Engineer: The target is a DinB-like domain-containing protein from Planctomycetota.

Target sequence: MSMMDFFLPEFDHEMRGTREILTRVPDRLLDWKAHESLHTIGWNASHLADTLSWVEVTLKETSFDIAPVDGPAHETPLLESTQAIVESFDKNLAESRQLFQAATDDDLQVAWTLLQGGKELFTQPRAALIKSLFINHMIHHRAFLISYLRMNDIECPGLYG

Starting binder: HRRRRRDDDEDSEEDLAIFRSALRAVKYLKSIGQISAAVWVIIDYFDRFGAGYPRNRERLFELGDALNS

Predicted starting complex, target first:
Amino acid sequence: MSMMDFFLPEFDHEMRGTREILTRVPDRLLDWKAHESLHTIGWNASHLADTLSWVEVTLKETSFDIAPVDGPAHETPLLESTQAIVESFDKNLAESRQLFQAATDDDLQVAWTLLQGGKELFTQPRAALIKSLFINHMIHHRAFLISYLRMNDIECPGLYG
Amino acid sequence: HRRRRRDDDEDSEEDLAIFRSALRAVKYLKSIGQISAAVWVIIDYFDRFGAGYPRNRERLFELGDALNS
């Protein structure tokens, strides 16, 4: 039983739920925020799509620099419509799933380093990043998105029953 | 016009509290072997505050050091 055989059913289930929530975002609410210190509905929705693009970085590279010396710090690209967000999510999901299906247990044990300005923030096996980024982190932002939609009277079904 | 924003190391009480909470969480989660959860705390901090300001960059290094130590 591979680590991906264990991970993929959970990932697929959570991504179906995430997609359902993304499709409910009205374009008119993309700039809405619950508080000045919080990200907008649009940021959270775009971030869910963008986070899946990190599967390739996690599985095909051994490091990533979030604030390189010669370039800007990484930021979530803000998409201008729900249609664009869902299209980006679907594209990134399909590519991510292919990469996960090809990943071996040996691949997942490879050390991976997050950098800032060329200096190490941390190094951990890819497996730790996979759960952290593509389950924990995405569920966290999806929960904010659901809450913000409900504050605006948008119906969001319960994802866990 | 905001004249106070150029005070070196100026920070809101809320922002500092959020950082201190993240640092405690990384240390604790590391200590109990929950590495994926500790990584998640660092990623969540980055998503909230970014690395665009020098103060946030320093704080990211502190969080990473706590995970690596």
């Amino acid at each position: 039983m591979s680590m991906m055989d264990f991970f993929l059913p959970e990932f697929d289930h959570e991504m179906r739920g995430t997609r359902e929530i993304l499709t409910r975002v009205p374009d008119r609410l993309l700039d809405w925020k619950a508080h000045e210190s919080l990200h907008t509905i649009g940021w959270n929705a775009s971030h869910l799509a963008d986070t899946l693009s990190w599967v390739e970085v996690t599985l095909k590279e051994t490091s990533f620099d979030i604030a390189p010396v010669d370039g800007p710090a990484h930021e979530t690209p803000l998409l201008e419509s729900t249609q664009a967000i869902v299209e980006s999510f679907d594209k990134n999901l399909a590519e991510s799933r292919q990469l996960f299906q090809a990943a071996t247990d040996d691949d997942l044990q490879v050390a991976w380093t997050l950098l800032q300005g060329g200096k190490e923030l941390f190094t951990q096996p890819r497996a730790a990043l996979i759960k952290s980024l593509f389950i924990n982190h995405m569920i966290h932002h999806r929960a904010f998105l659901i809450s913000y939609l409900r504050m605006n009277d948008i119906e969001c079904p319960g994802l866990y029953g | 016009h905001r004249r106070r924003r150029r005070d070196d190391d100026e920070d809101s009480e809320e922002d500092l509290a959020i950082f201190r909470s993240a640092l405690r969480a990384v240390k604790y989660l590391k200590s109990i072997g929950q590495i994926s959860a500790a990584v998640w705390v660092i990623i969540d901090y980055f998503d909230r505050f970014g690395a665009g300001y020098p103060r946030n960059r320093e704080r990211l290094f502190e969080l990473g050091d706590a995970l690596n130590s």

Analyst: All structures and binding outcomes here are computed, not measured.

Engineer: The first round changes the binder with I35→G, I43→T, R48→L and A51→Q. In helix 2, I35 rests on target Q124, I43 lies against target L133 and H137, and R48 grazes target H39. Loop residue A51 brushes target A67, A73 and Q116. What happens?

Analyst: Binding is predicted to weaken sharply, so the starting design remains the reference. The pose shifts, G35 and T43 keep only faint contact, and binder D47 loses its hydrogen bond to target H137. Shrinking both isoleucines probably removes useful nonpolar surface.

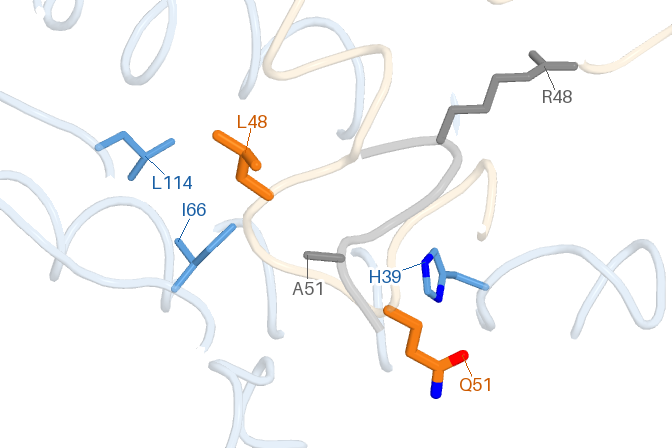
A51→Q and R48→L near target H39, I66 and L114, with old side chains gray, new ones orange and target residues blue. Throughout, dashed lines are the polar contacts of just the one model drawn; only those that persist from model to model count as bonds in the text.

Engineer: What about D47→Q with G52→H? D47, in helix 2, hydrogen-bonds to target H39, H47 and H137 and sits against target W43. G52, in the loop, skims target A73.

Analyst: The pair underperforms badly in silico and binds in a different modelled pose. Q47 bonds to target H47 and meets W54 but loses its other partners, while H52 leans on target A73. A short carboxylate may suit this histidine cluster better than a longer, neutral amide.

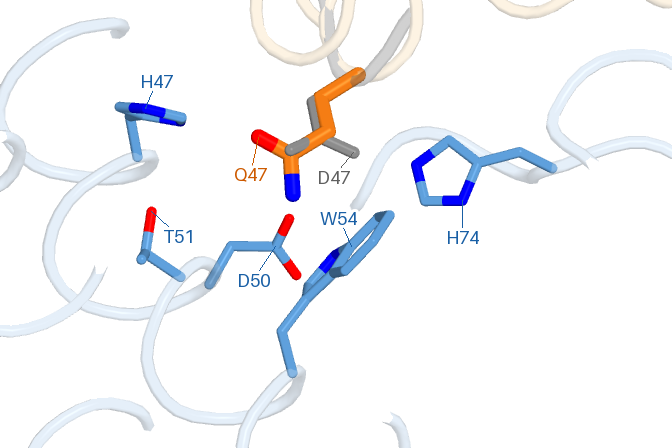
D47→Q with target H47, W54 and H74.

Engineer: Suppose I35→V accompanies A51→Q, again at the contacts with target Q124 and the A67 loop region.

Analyst: That is predicted to weaken binding. V35 still reaches target Q124, but Q51 finds no lasting partner, and binder F46 leaves target H74. A long polar side chain may fit poorly beside the target's alanines.

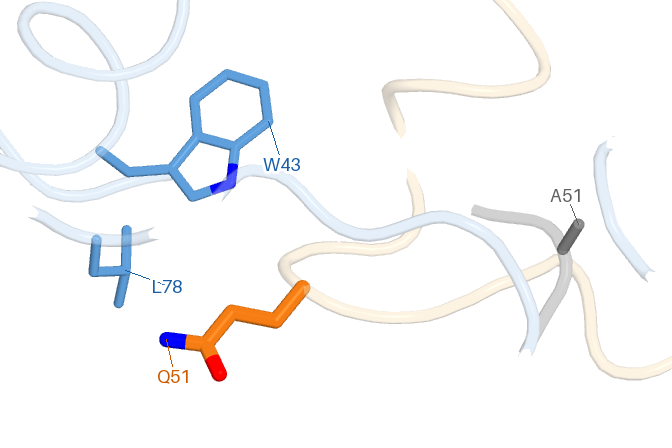
A51→Q with target W43 and L78.

Engineer: Next come I35→Y, I42→M and N68→M. I35 meets target Q124, and I42, also in helix 2, meets target F122. N68, in helix 3, touches F122 too and hydrogen-bonds to target E120 and the L121 backbone.

Analyst: This variant underperforms in silico, in another pose. Y35 adds target F122, while both methionines settle against target L121. Methionine cannot reproduce asparagine's bonds to that strand, which may loosen the original placement.

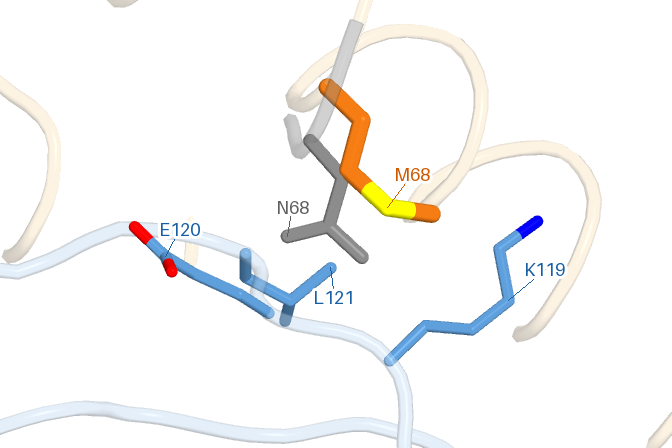
N68→M beside target K119, E120 and L121.

Engineer: How do S36→E, F61→W and G64→D fare? S36, in helix 2, bonds to the backbone of target A128 and touches K131. In helix 3, F61 covers target Q116, K119 and L121, and G64 grazes L121.

Analyst: Predicted binding is much weaker, and the binder cannot be placed reliably. Every replacement is larger, so crowding is plausible but unconfirmed.

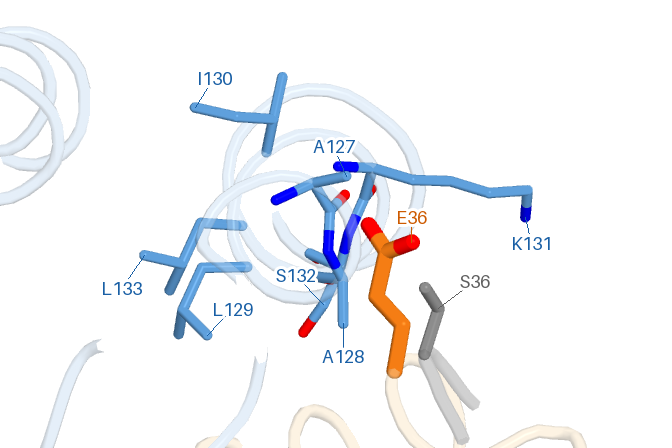
S36→E overlaid on the reference pose near target A128, K131 and S132.

Engineer: And I35→Y with F61→V, where the old residues meet target Q124 and the Q116, K119 and L121 patch?

Analyst: They underperform in silico. Y35 keeps target Q124, but V61 only brushes Q116 and L121. Binder V39 and W40 also lose contacts with target S132. Valine may give up the ring's coverage without offering a polar bond in return.

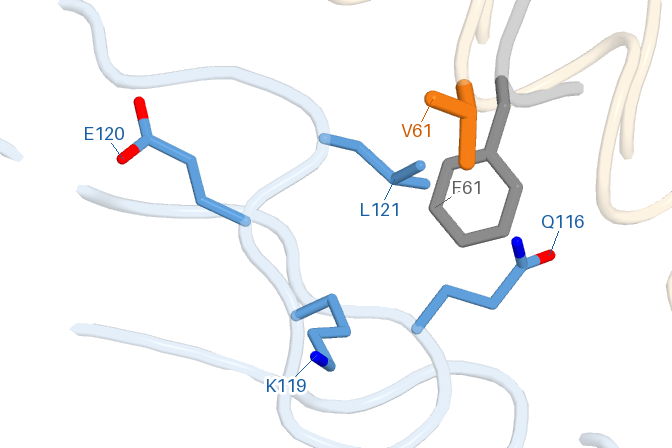
F61→V facing target Q116, K119 and L121.

Engineer: Consider F46→Y, R48→I, F61→D and N68→Q. F46, in helix 2, lies against target I66 and H74, and R48 skims target H39. F61 and N68 hold the target strands from Q116 to F122.

Analyst: A large weakening of binding is predicted, with no trustworthy placement. Both helices are altered together, so no single change can be blamed.

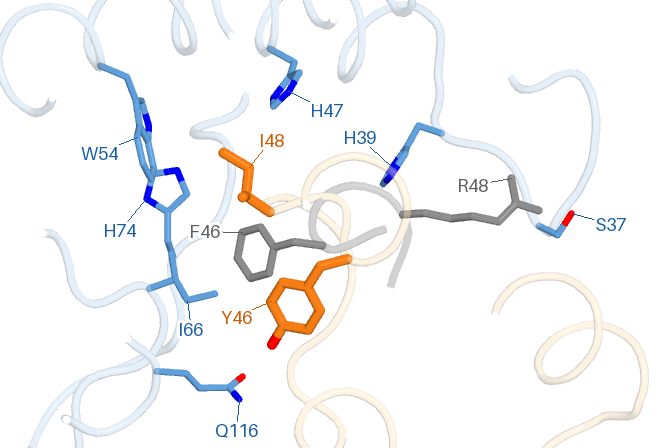
F46→Y and R48→I overlaid on the reference pose near target H39, I66 and H74.

Engineer: Now I42→T, F46→L, L67→I and N68→T. I42, N68 and its helix 3 neighbor L67 all touch target F122, while F46 meets target I66 and H74.

Analyst: The set underperforms heavily in silico, and its pose is uncertain. Reshaping so much of the cover around target F122 may be costly, especially with beta-branched residues, which tend to disfavor helices.

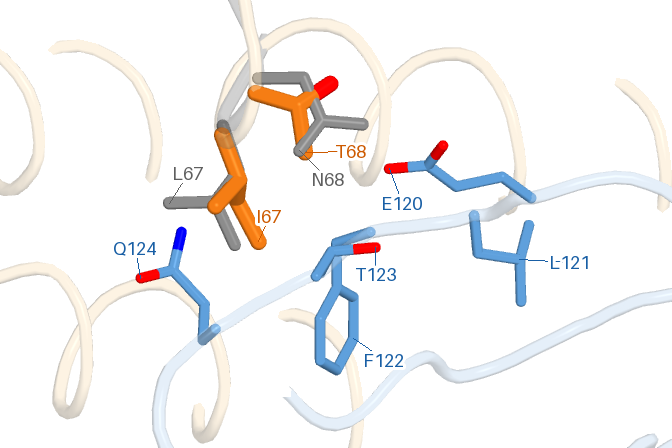
N68→T and L67→I overlaid on the reference pose near target E120, L121 and F122.

Engineer: What of F46→W, A51→R, L67→I and N68→K? F46 and A51 face the target loop around I66 and A73, and L67 and N68 sit by target F122.

Analyst: These are predicted to weaken binding greatly, and no dependable complex emerges. Extra bulk at the loop or the loss of asparagine's strand bonds could each contribute.

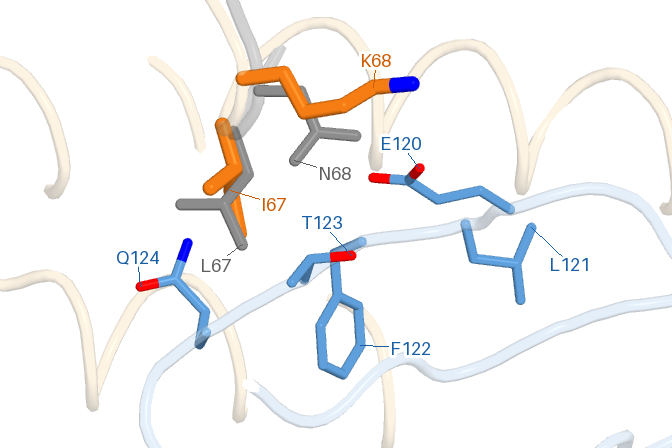
N68→K and L67→I near target E120, L121 and F122.

Engineer: Take R48→M, A51→G and R57→V. R48 grazes target H39, and A51 brushes target A67, A73 and Q116. R57, in helix 3, lies along Q116 with a backbone hydrogen bond.

Analyst: The variant falls far behind the reference in silico. The pose shifts, M48 has no stable partner, G51 only skims target H39, and V57 hardly reaches target Q116. Losing the arginine's hold on that strand may let the binder slide.

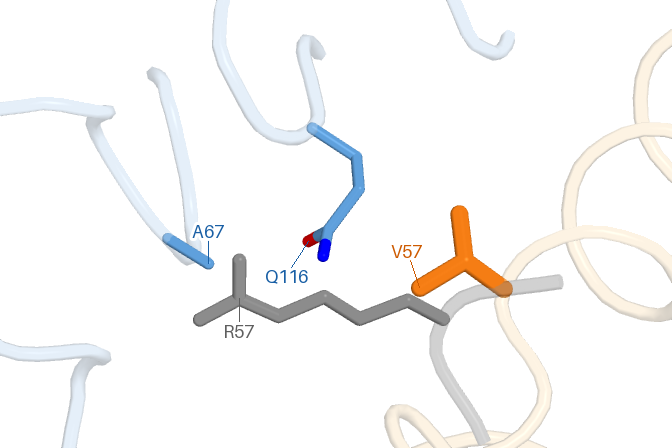
R57→V near target A67 and Q116.

Engineer: Then S36→A, D44→Y, R48→L and N68→Y. S36 bonds to target A128, D44 in helix 2 to target H140, and N68 to target E120 and L121. R48 lightly meets target H39.

Analyst: Binding is predicted to weaken substantially, with the placement unresolved. Replacing several small hydrogen-bonding groups, some with bulky rings, could undo the polar fit.

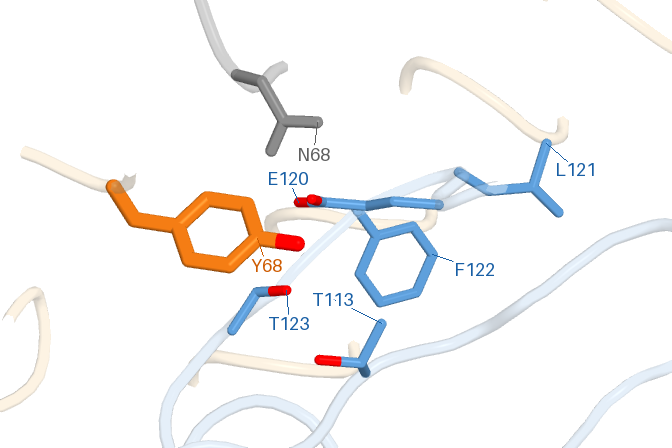
N68→Y overlaid on the reference pose near target E120, L121 and F122.

Engineer: How about F46→K and R57→N, at the contacts with target I66 and H74 and with target Q116?

Analyst: They underperform by a wide margin in silico. K46 retains target I66, but N57 disengages, and binder D44 and D47 lose bonds to target H140 and H39. A charge beside nonpolar I66 and a shorter reach toward Q116 are both plausible costs.

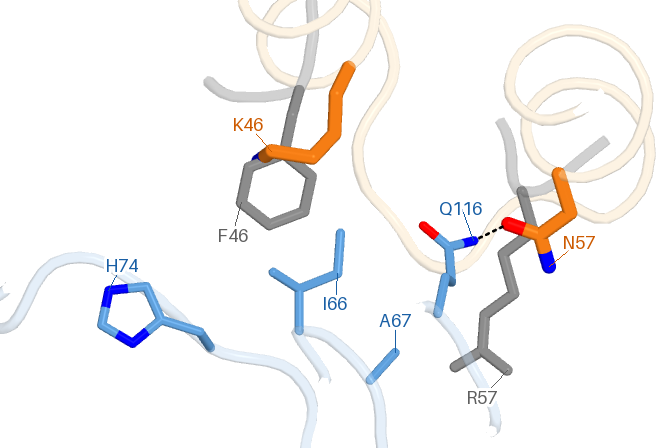
F46→K and R57→N with target I66, H74 and Q116.

Engineer: This round has S36→E, I43→L, R48→A and L67→E. S36 touches target A128 and K131, I43 target L133 and H137, and L67 target F122. R48 skims target H39.

Analyst: The prediction is much weaker binding, without a credible pose. Glutamate probably makes a poor partner for the F122 ring, and it may also crowd the target helix at A128.

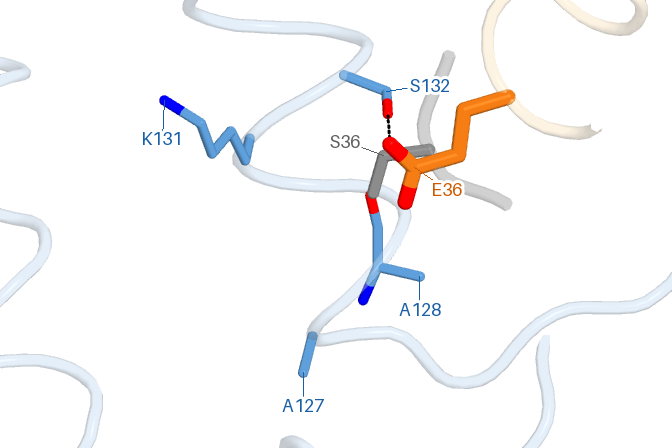
S36→E near target A128, K131 and S132.

Engineer: What do R3→S and F61→S do? R3, in the N-terminal loop, has no regular partner, and F61 covers target Q116, K119 and L121.

Analyst: They outperform the starting design in silico, and this variant becomes the reference. S61 hydrogen-bonds to target K119, and S3 brushes target H39 and W43. Binder S36 trades target A128 for a bond to Q124, binder V39 gains target Q124, and binder I43 gains target F122. A small hydroxyl may suit the lysine and let helix 2 resettle, though neither change is isolated.

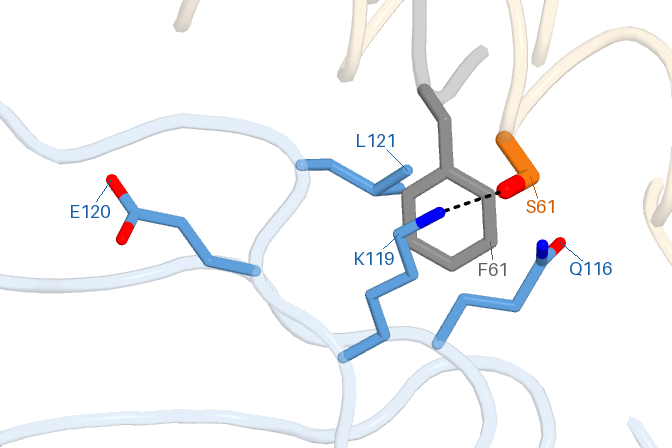
F61→S beside target Q116, K119 and L121.

Engineer: On that reference come R2→L, W40→M and G52→K. R2 grazes target L78 and G52 target A73, while W40, in helix 2, lies across target N136, H137 and H140.

Analyst: The trio is predicted to strengthen binding and is carried forward. M40 rests against target S132 and H137, L2 skims target H39 and F144, and K52 skims target A73 and E75. Binder R4 gains a salt bridge to E75, though binder S36 loses its bond to target Q124. Flexible methionine may fit this helix face more easily than a rigid indole, but the credit is shared.

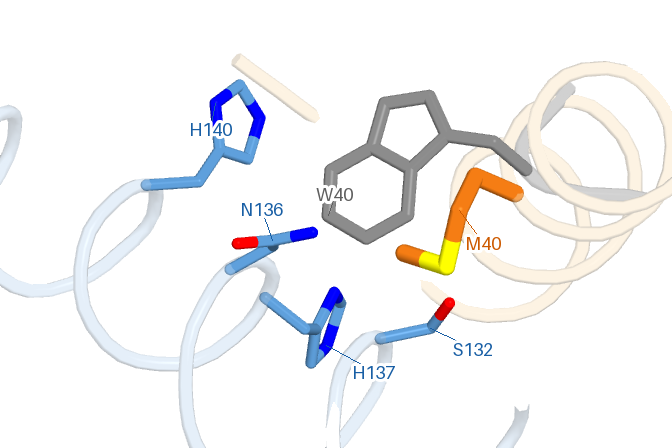
W40→M against target S132, N136, H137 and H140.

Engineer: Next are S3→I, I35→V, L60→F and L67→Q. S3 now touches target L38, and I35 only grazes target Q124. In helix 3, L60 meets target Q116 and L67 meets target F122.

Analyst: They underperform severely in silico, leaving the pose in doubt. A polar residue against F122 or added bulk at binder position 60 might be responsible.

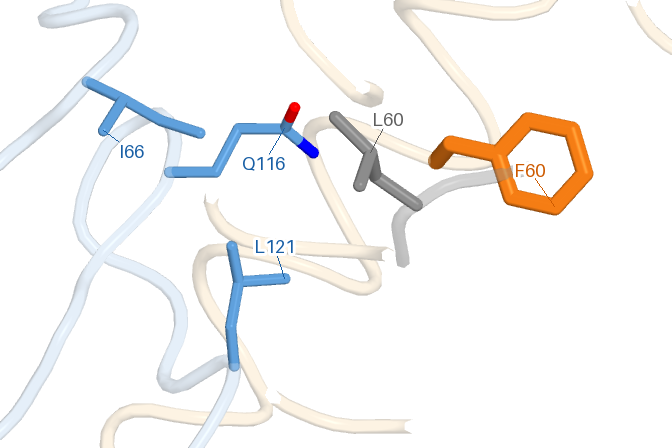
L60→F overlaid on the reference pose near target I66, Q116 and L121.

Engineer: And D8→G, A51→P and R55→I? D8, in the N-terminal loop, and R55, in helix 3, lack steady partners. A51 brushes target I66, A67, A73 and Q116.

Analyst: Predicted binding is essentially unchanged, so the reference stays. P51 nestles against target I66, A67 and A73, while G8 and I55 remain unengaged. Binder R4 loses its salt bridge to target E75, perhaps offsetting the closer fit.

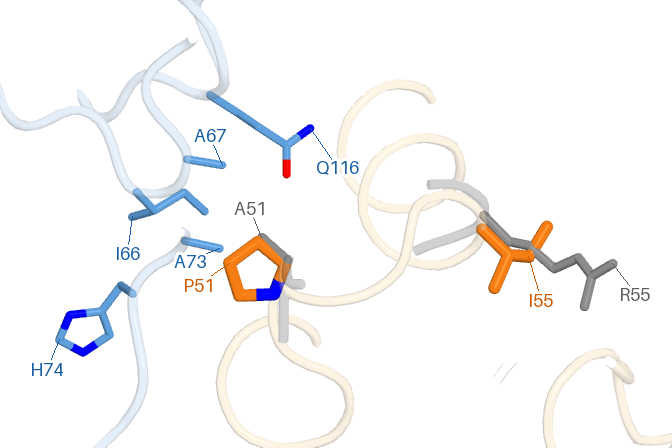
A51→P and R55→I with target I66, A67 and A73.

Engineer: What about V39→P, M40→Q, F46→D and L67→I? V39, in helix 2, meets target F122 and Q124, M40 target S132 and H137, F46 target I66 and H74, and L67 target F122.

Analyst: A steep drop in binding is predicted. P39 and I67 keep their partners, but Q40 and D46 make only glancing contact, and binder I43 leaves target F122. Proline may distort the helix, and the polar replacements probably sacrifice hydrophobic contact.

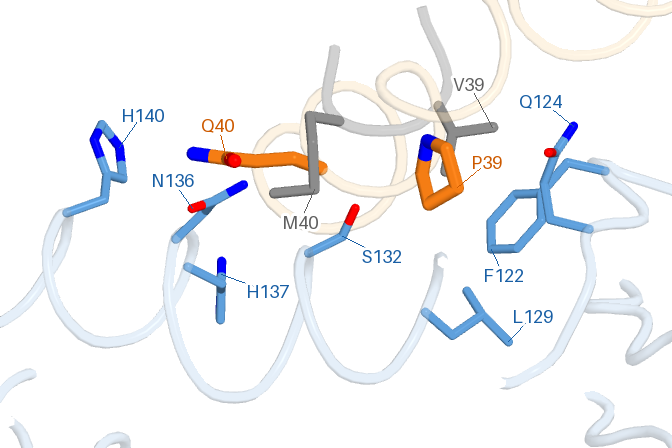
V39→P and M40→Q near target F122, Q124, S132 and H137.

Engineer: Now D44→E, F46→I, A51→V and E62→Q. D44 by now only grazes target H137 and H140. F46 meets target I66 and H74, A51 skims the same target loop, and E62, in helix 3, has no stable partner.

Analyst: This set outperforms the reference in silico and replaces it. E44 hydrogen-bonds to target H137 and H141 and lies against H140. I46 keeps target I66, V51 fits against I66, A67 and A73, and Q62 stays free. Glutamate's extra length likely helps it reach the histidines, while valine fills space by the loop. The individual contributions remain unknown.

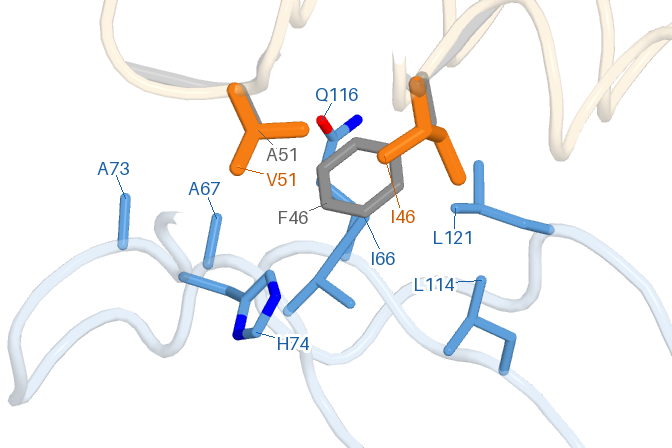
A51→V and F46→I beside target I66, A67 and A73.

Engineer: Which design is best overall?

Analyst: That last one, carrying R2→L, R3→S, W40→M, D44→E, F46→I, A51→V, G52→K, F61→S and E62→Q. It far outperforms the starting design in silico, with a confidently predicted interface.

Final binder: HLSRRRDDDEDSEEDLAIFRSALRAVKYLKSIGQISAAVMVIIEYIDRFGVKYPRNRERLSQLGDALNS

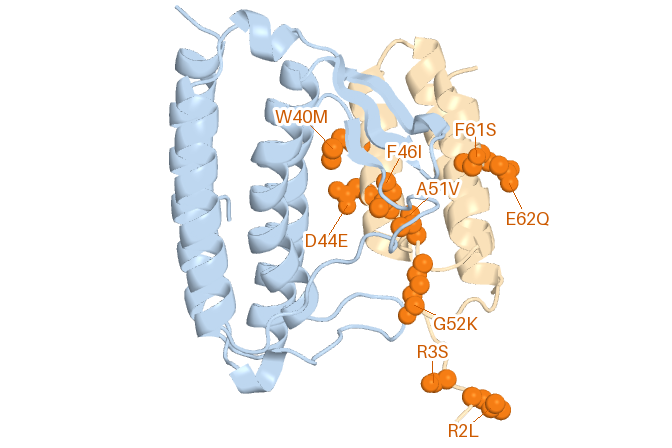
The final complex, with the target pale blue, the binder pale orange and side chains that differ from the start as orange spheres.

Engineer: So what does this target want from a binder?

Analyst: The predictions favor carboxylates facing the target's histidines: binder D47 by H47, H137 and H141, and the longer E44 by H137, H140 and H141. They favor nonpolar binder residues at 39, 42, 43 and 67 around target F122, methionine at 40 against the target helix, and compact hydrophobic residues at 46 and 51 by target I66. Along the target strands, binder S36 bonds to Q124, R57 to Q116, S61 to K119 and N68 to the L121 backbone, while binder D65 forms a salt bridge with K119.

The predictions disfavor variants with charged residues at binder position 46, polar ones at 67, long polar ones at 51, glutamate at 36, proline at 39, or replacements for D47, R57 and N68. Because the changes always come in groups, these preferences are inferences from combinations.